# Shaping a minibinder for an ArsC family regulator

An aspartate stands out among the alanines and leucines on one face of the target, an ArsC family transcriptional regulator from Gammaproteobacteria. The binder is a helical miniprotein of 65 residues. Every structure and binding effect here is computed from predicted interfaces, not measured.

Target sequence: MKSTDAKHSDNKIVGIKLFGIKNCDTVRKARQWLDSQGVKYQYHDFRDDGLSLETIQDWLNRIDSQALLNKRSTTWKNLDEATRSNLAEADIPALLAAHPTLIKRPVLEIGDRLSTGFNEKTWQQLIH

Starting binder: PPIELTEEEEKLLKEYLKYYLKNPKEMREKSDEERFVNIMRLVMKSKKRAKELWEVFKRRLKENQ

Modelled complex:
Amino acid sequence: MKSTDAKHSDNKIVGIKLFGIKNCDTVRKARQWLDSQGVKYQYHDFRDDGLSLETIQDWLNRIDSQALLNKRSTTWKNLDEATRSNLAEADIPALLAAHPTLIKRPVLEIGDRLSTGFNEKTWQQLIH
Amino acid sequence: PPIELTEEEEKLLKEYLKYYLKNPKEMREKSDEERFVNIMRLVMKSKKRAKELWEVFKRRLKENQ
């Protein structure tokens, strides 16, 4: 592929956002990989920057709740058994807003596309 | 009853209303109250406030049916 700037200058810079928690090993690996690819992105930290209910709802319109919900987290394991065993789809936005650590990390957002968890093969296709 | 809701509480109730108005057969009254209150207690850090929110939700759901 010829890398002339004229063709690539017509591409609007797609805002790449990476959401996560700065002390998470998987998020650290994802940031290192994006850096190695020369990808510019905006990092958003769930704890330091917060996460709005609107953002969570927007994500749930794009991917299934099971793709977003991290049932392996300590936060999930510390929830009441009644909450865990009877959780309905209606409860998911409020639960994730209250406990962002229940969100699979990282979340990569490129335009309309959303990916959860770091997957090198998937992300290679998303950035190219 | 003049319970003033915060902007965040209004947004949460709107999401619950949207879901149950679209899926009315999924309302399971007693278990839904327990689950709603348990989850809203986590958001508001107050069981009393969560129960107040449940009553507002029920009233609004009935008004929209």
């Amino acid at each position: 592929m010829k890398s002339t700037d004229a063709k690539h200058s017509d591409n609007k810079i797609v805002g790449i956002k990476l959401f996560g928690i700065k002390n998470c090993d998987t998020v650290r690996k994802a940031r290192q990989w994006l850096d190695s690819q020369g990808v510019k992105y905006q990092y958003h930290d769930f704890r330091d920057d917060g996460l709005s209910l609107e953002t969570i709802q927007d994500w749930l319109n794009r991917i299934d709740s099971q793709a977003l919900l991290n049932k392996r987290s300590t936060t999930w394991k510390n929830l009441d058994e009644a909450t865990r065993s009877n959780l309905a789809e209606a409860d998911i936005p409020a639960l994730l807003a209250a406990h962002p650590t229940l969100i699979k990390r990282p979340v990569l957002e490129i335009g309309d596309r959303l990916s959860t968890g770091f997957n090198e093969k998937t992300w290679q296709q998303l950035i190219h | 009853p003049p319970i003033e809701l915060t902007e965040e509480e209004e947004k949460l109730l709107k999401e619950y209303l949207k879901y149950y108005l679209k899926n009315p057969k999924e309302m399971r009254e007693k278990s839904d109250e327990e689950r709603f209150v348990n989850i809203m207690r986590l958001v508001m850090k107050s069981k009393k406030r969560a129960k107040e929110l449940w009553e507002v939700f029920k009233r609004r759901l009935k008004e929209n049916q």

Each step mutates the baseline, the best binder so far, and only improvements carry forward. The starting binder has no reliable placement on the target.

## 1. What does Ile39→Arg do?

The binder is predicted to bind more weakly. A hydrophobic side chain in its second helix becomes long and charged, but neither version docks reliably, so no contacts explain the decline.

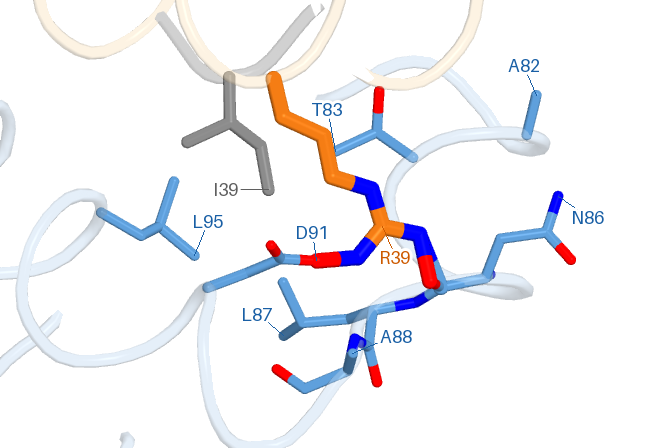
Ile39→Arg near target Thr83, Asp91 and Leu95, with the old side chain gray, the new one orange and target residues blue. Here and below, any dashes link polar atoms that lie close in one sampled model; the text follows the consensus of the predictions, so the two can differ.

## 2. How does Val43→Ile fare?

Predicted binding is about the same, and Val43 stays. Adding one carbon to this side chain in the second helix leaves the binder's placement uncertain.

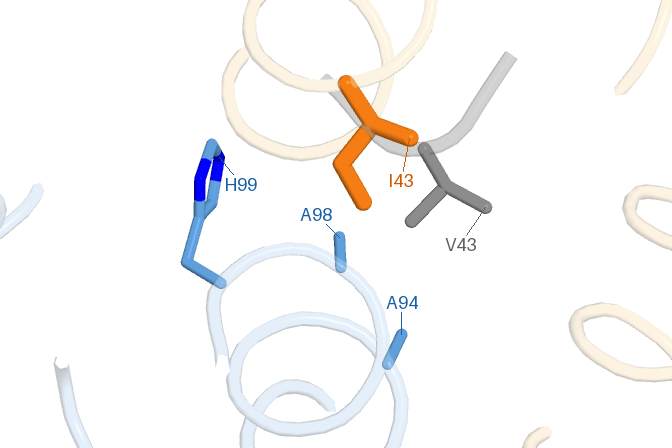
Val43→Ile near target Ala94, Ala98 and His99.

## 3. What follows from Leu12→Phe?

The modelled interface deteriorates. The first helix gains a bulky aromatic ring, but without a dependable pose for either binder, the cause is unclear.

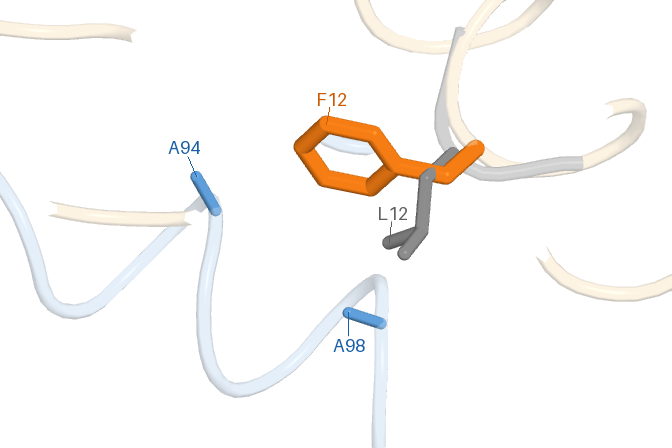
Leu12→Phe near target Ala94 and Ala98, with the old binder overlaid on the new pose.

## 4. What happens with Glu8→Ser?

The modelled interface improves greatly, making this the baseline. The binder now has a defined pose, with Ser8, in its first helix, resting against target Leu53 and making a backbone hydrogen bond to target Gln57. A small, neutral side chain may let the helix settle more easily beside the target's acidic Glu54.

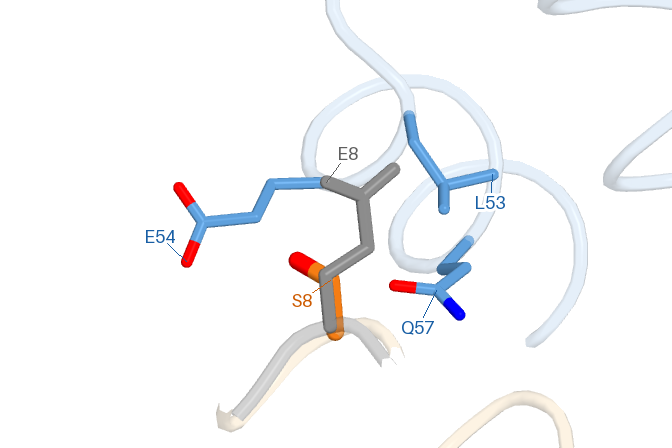
Glu8→Ser near target Leu53, Glu54 and Gln57, with the old binder overlaid on the new pose.

## 5. What does Leu12→Met change?

Predicted binding is much weaker. Methionine keeps leucine's contact with target Leu53 and adds Ala94, while binder Leu42 gains a backbone hydrogen bond to target His99. However, binder Ser8 loses both its contacts, and binder Lys11 leaves target Gln57. The longer side chain may unseat that end of the first helix.

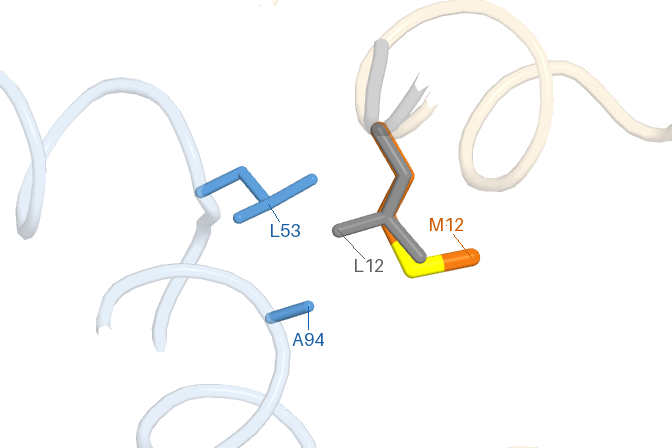
Leu12→Met near target Leu53 and Ala94, with the old binder overlaid on the new pose.

## 6. How does Glu34→Ile fare?

The binder is predicted to bind more tightly, so Ile34 is kept. In the second helix, glutamate had no lasting contact, and isoleucine only grazes target Ala82. Removing a negative charge near an acidic surface may matter more than that touch.

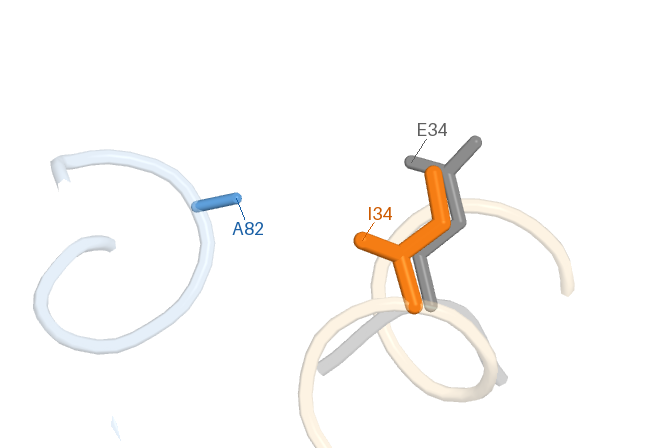
Glu34→Ile beside target Ala82.

## 7. What does Leu42→Ile do?

The modelled interface deteriorates. Leucine, in the second helix, lies against target Ala98 and His99; isoleucine meets Leu79, Leu95 and His99, with a backbone hydrogen bond to the last. The pose shifts: binder Arg35 loses packing against target Thr83 and Asp91, and target Ala94 trades binder Ile39 for Leu12. Branching nearer the backbone may disturb the helix's fit.

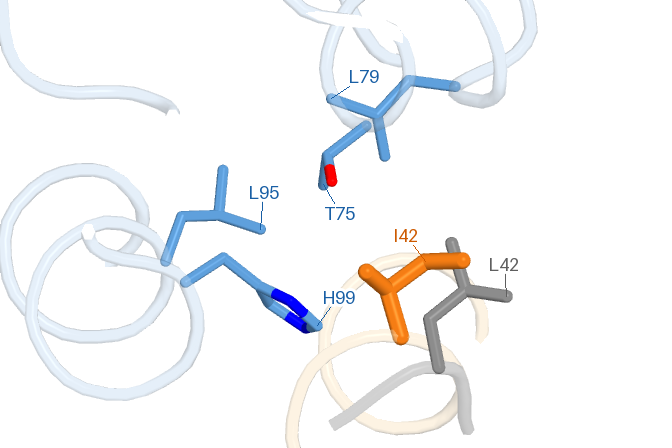
Leu42→Ile near target Leu79, Leu95 and His99, with the old binder overlaid on the new pose.

## 8. What comes of Glu7→Pro?

The modelled interface is essentially unchanged, and Glu7 stays. Neither residue holds a target contact. Proline often disrupts helices, but is probably tolerated this near the start of the first one.

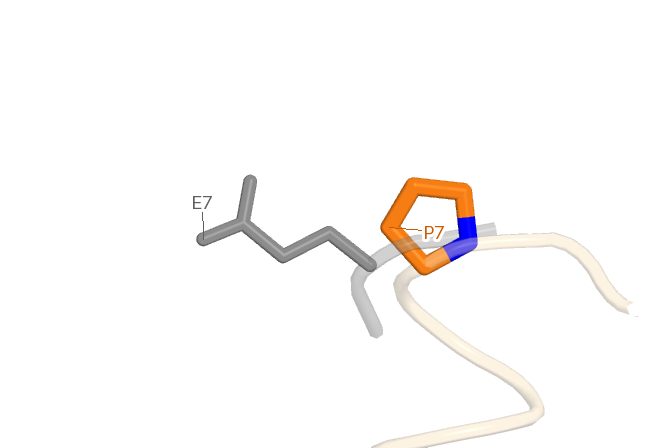
Glu7→Pro, with no target residue close enough to draw.

## 9. What happens with Met27→Phe/Met40→Ile/Lys48→Glu/Arg60→Leu?

Predicted binding tightens, and all four mutations enter the baseline. In the second helix, Met40 rested on target Ala94, which Ile40 only brushes. Binder position 27, in a loop, and positions 48 and 60, in the third helix, have no stable target contact before or after. The contacts do not explain the gain.

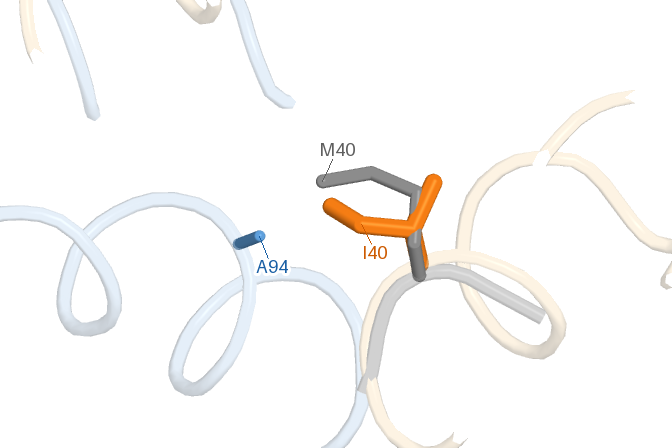
Met40→Ile beside target Ala94.

## 10. How does Leu12→Tyr/Ile39→Leu fare?

The modelled interface deteriorates sharply, and the pose becomes uncertain. Binder Leu12 had only skimmed target Gln57 and Ala94, whereas Ile39 nestled among target Thr83, Asp91, Ala94 and Leu95. That patch may need isoleucine's shape, though the bulky tyrosine could also be responsible.

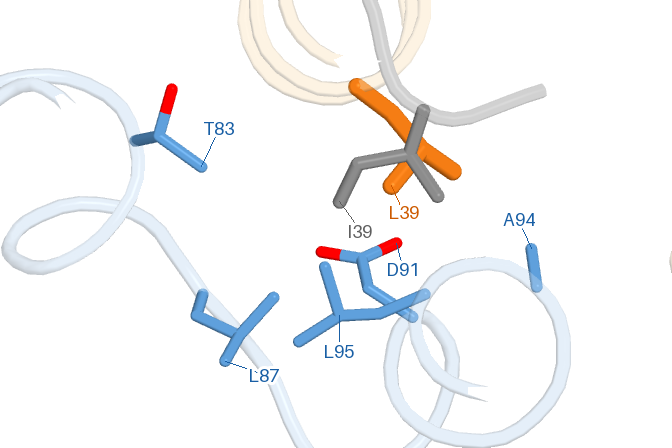
Ile39→Leu among target Thr83, Asp91, Ala94 and Leu95.

## 11. What follows from Glu4→Pro/Ser8→Glu/Tyr19→Phe/Ile34→Gln?

The binder is predicted to bind far more weakly. Its positions 4 and 34 make no steady contact, and Phe19 covers target Ala88, Glu89 and Ala90 as tyrosine did. Glu8 meets target Leu53 but lacks serine's contacts with Glu54 and Gln57.

Binder Lys11 leaves target Gln57 for a salt bridge with Glu54, while binder Arg35 and Val43 lose some packing. Reversing step 4 is a plausible cause, though it is not isolated here.

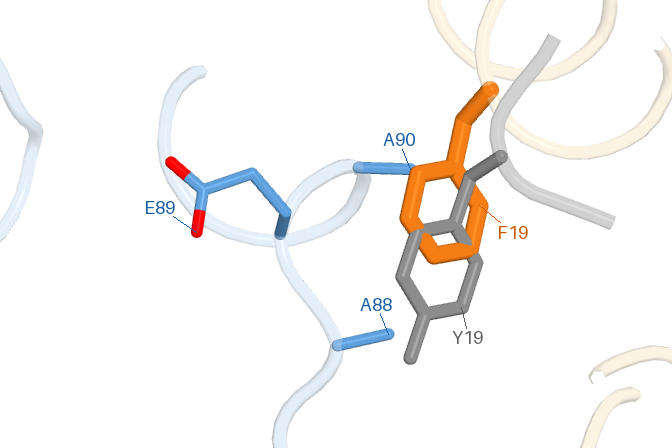
Tyr19→Phe near target Ala88, Glu89 and Ala90.

## 12. What does Arg35→Asn/Ile40→Leu do?

Predicted binding weakens greatly, and no reliable pose remains. Arg35, in the second helix, had lain against target Thr83, Leu87 and Asp91, forming a salt bridge with Asp91 and a hydrogen bond to the Asn86 backbone. Short, neutral asparagine probably cannot replace that network. Binder Ile40 only grazed target Ala94, but its mutation may contribute.

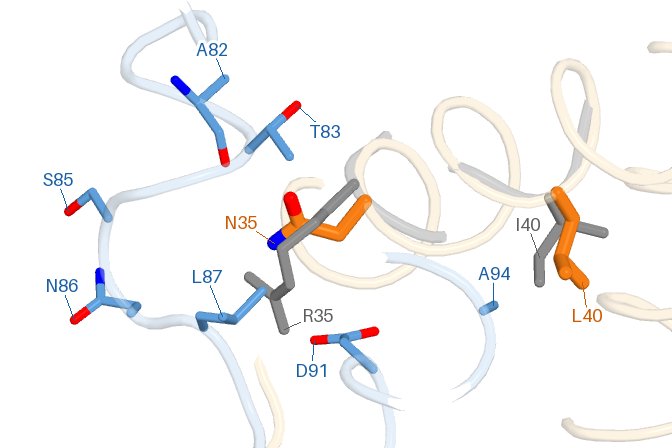
Arg35→Asn/Ile40→Leu overlaid on the earlier pose, near target Asn86, Asp91 and Ala94.

## 13. What comes of Tyr20→Gly/Met44→Phe?

The modelled interface improves, and both mutations carry forward. In the first helix, Gly20 gives up tyrosine's faint contact with target Ala88; in the second, Phe44 brushes target Leu53 as methionine did. Binder Phe27 now settles on target Ala88 and binder Leu12 on target Leu53, while Ser8 leaves target Glu54. Removing tyrosine may make room for Phe27, though neither mutation is tested alone.

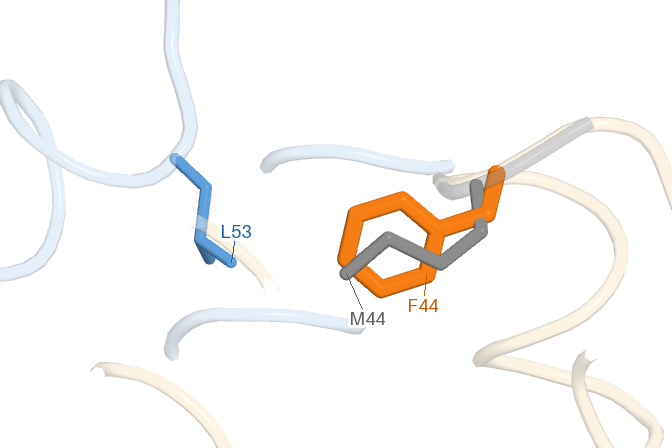
Met44→Phe beside target Leu53.

## 14. What does Phe27→Leu change?

The binder is predicted to bind much more weakly. The loop's aromatic ring rested on target Ala88, which leucine hardly reaches. Binder Asn38 also loses its hydrogen bond to target Thr83, and Lys11 leaves target Gln57, suggesting that the ring steadies the wider interface.

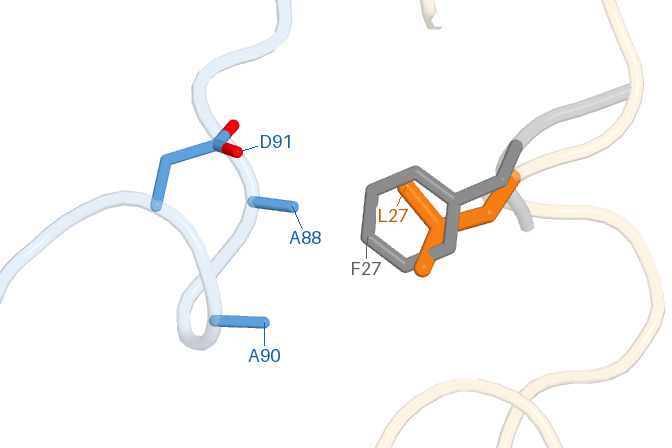
Phe27→Leu near target Ala88, Ala90 and Asp91.

## 15. How does Glu15→Ala/Phe44→Ile fare?

The modelled interface deteriorates. Position 15, in the first helix, trades a light touch on target Gln57 for packing against Leu53, which binder position 44 no longer reaches. Binder Lys11 switches from target Gln57 to a salt bridge with Glu54, while binder Tyr19 and Phe27 leave target Ala88. The lost aromatic packing may outweigh the gains.

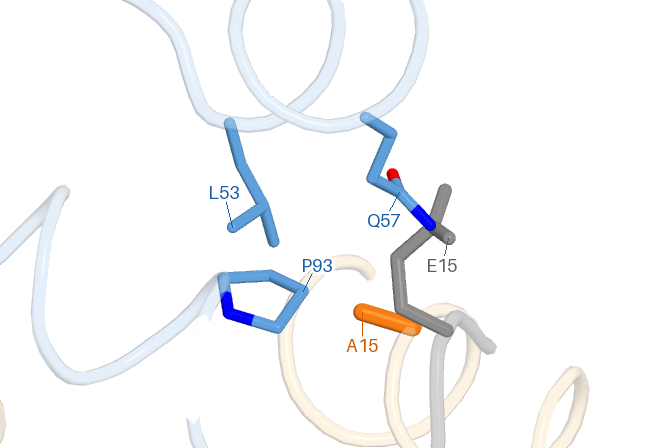
Glu15→Ala near target Leu53 and Gln57, with the old binder overlaid on the new pose.

## 16. What happens with Leu12→Phe/Glu26→Asn/Ile39→Glu/Ile40→Val?

Predicted binding is far weaker, with no dependable placement. Previously, binder Leu12 lay against target Leu53, while Glu26 and Ile40 made only glancing contacts. Replacing the well-packed Ile39 with a negative charge beside target Asp91 is a likely problem, though any of the four could contribute.

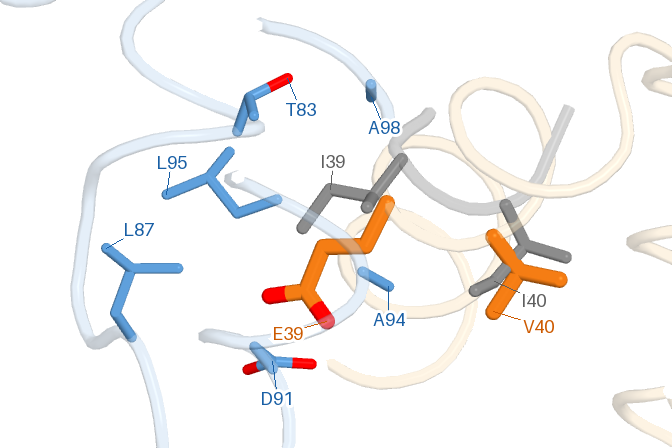
Ile39→Glu/Ile40→Val overlaid on the earlier pose, near target Asp91, Ala94 and Leu95.

## 17. What follows from Leu12→Pro/Phe27→Ser/Arg35→Met/Asn38→Glu?

The modelled interface deteriorates severely, and docking becomes unreliable. The original residues engaged target Leu53, Ala88, Asp91 and Thr83, respectively. Proline may distort the first helix, serine lacks the ring, and the other two mutations make the binder more negative opposite an acidic patch. Their effects cannot be separated.

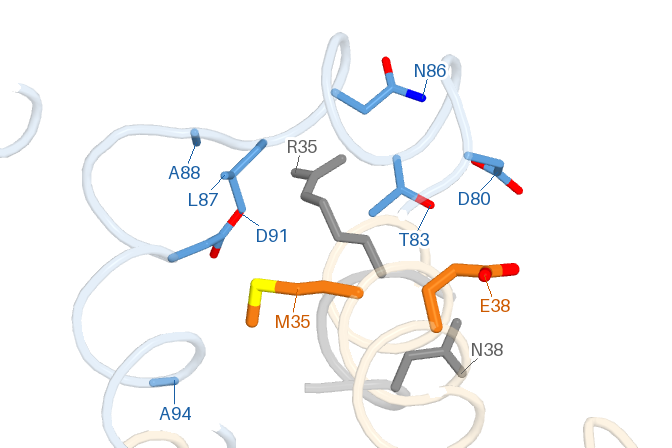
Arg35→Met/Asn38→Glu near target Asp80, Thr83, Asn86 and Asp91.

## 18. What does Ile40→Met do?

Much weaker binding is predicted. Isoleucine's slight contact with target Ala94 disappears. Binder Leu12 and Leu42 gain contacts, but Lys11 leaves target Gln57, Phe27 leaves target Ala88, and Arg35 loses its hydrogen bond to target Asn86. This reversal isolates one mutation from step 9 and suggests that Ile40 helps indirectly, perhaps by positioning the binder's helices.

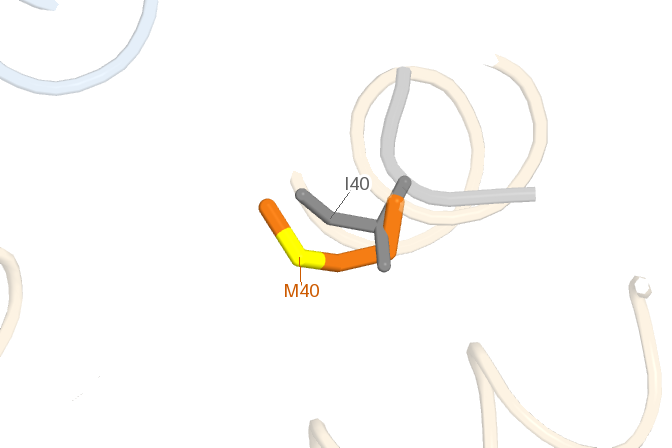
Ile40→Met, with the old binder overlaid on the new pose and no target residue close enough to draw.

## 19. How does Lys11→Arg/Phe27→Tyr/Ile34→Ala/Arg35→Trp fare?

The binder is predicted to bind far more weakly and loses its defined pose. Its Lys11 and Phe27 had rested on target Gln57 and Ala88, with Ile34 grazing target Ala82. Tryptophan cannot reproduce arginine's salt bridge to target Asp91, a plausible cause among several.

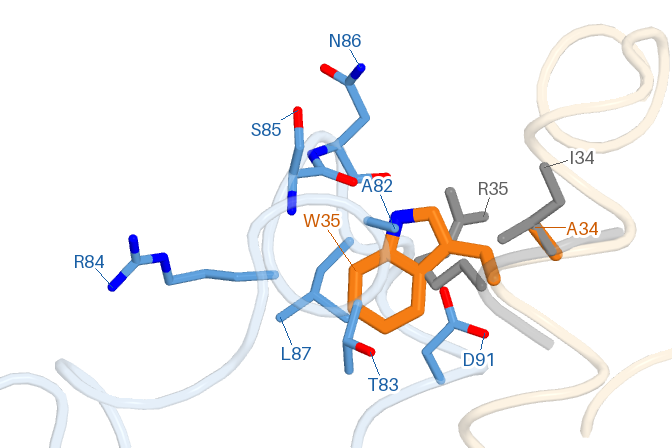
Ile34→Ala/Arg35→Trp overlaid on the earlier pose, near target Ala82, Asn86 and Asp91.

## What does this target want from a binder?

The best design comes from step 13 and carries Glu8→Ser/Tyr20→Gly/Met27→Phe/Glu34→Ile/Met40→Ile/Met44→Phe/Lys48→Glu/Arg60→Leu. Its modelled interface is confident and far better than the starting one.

Final binder: PPIELTESEEKLLKEYLKYGLKNPKEFREKSDEIRFVNIIRLVFKSKERAKELWEVFKRLLKENQ

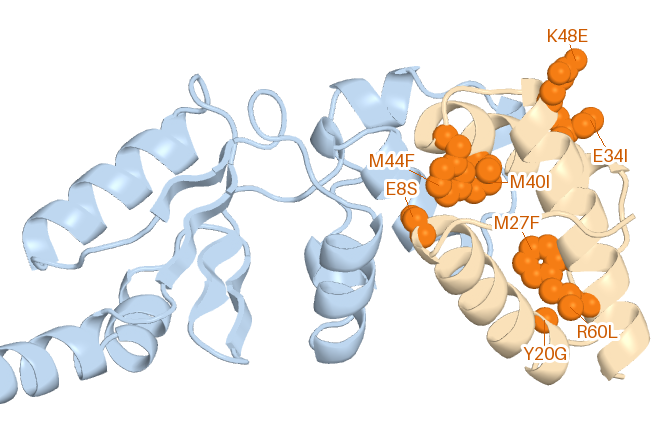
The final complex, with the target pale blue, the binder pale orange and side chains that differ from the start as orange spheres.

The predictions favor a second helix that combines polar anchoring with hydrophobic packing. Binder Arg35 pairs with target Asp91 and bonds to the Asn86 backbone, while binder Asn38 bonds to target Thr83. The aliphatic Ile39, Leu42 and Val43 together cover target Ala94, Leu95, Ala98 and His99.

Alongside, they favor aromatic rings over the target's stretch from Ala88 to Asp91: binder Phe27, Tyr19 and Tyr16, the last hydrogen bonding to Asp91. Binder Lys11 and Leu12 meet target Gln57 and Leu53. A small serine at binder position 8 and isoleucines at 34 and 40 are also favored, despite little direct contact in the final model.

The predictions disfavor glutamate at binder position 8, methionine at 12 or 40, leucine at 27 and isoleucine at 42. Every variant replacing Arg35 or Ile39 also fares worse, although most carry other mutations too. An added hydrogen bond or salt bridge is no guarantee of tighter predicted binding when established contacts are lost elsewhere.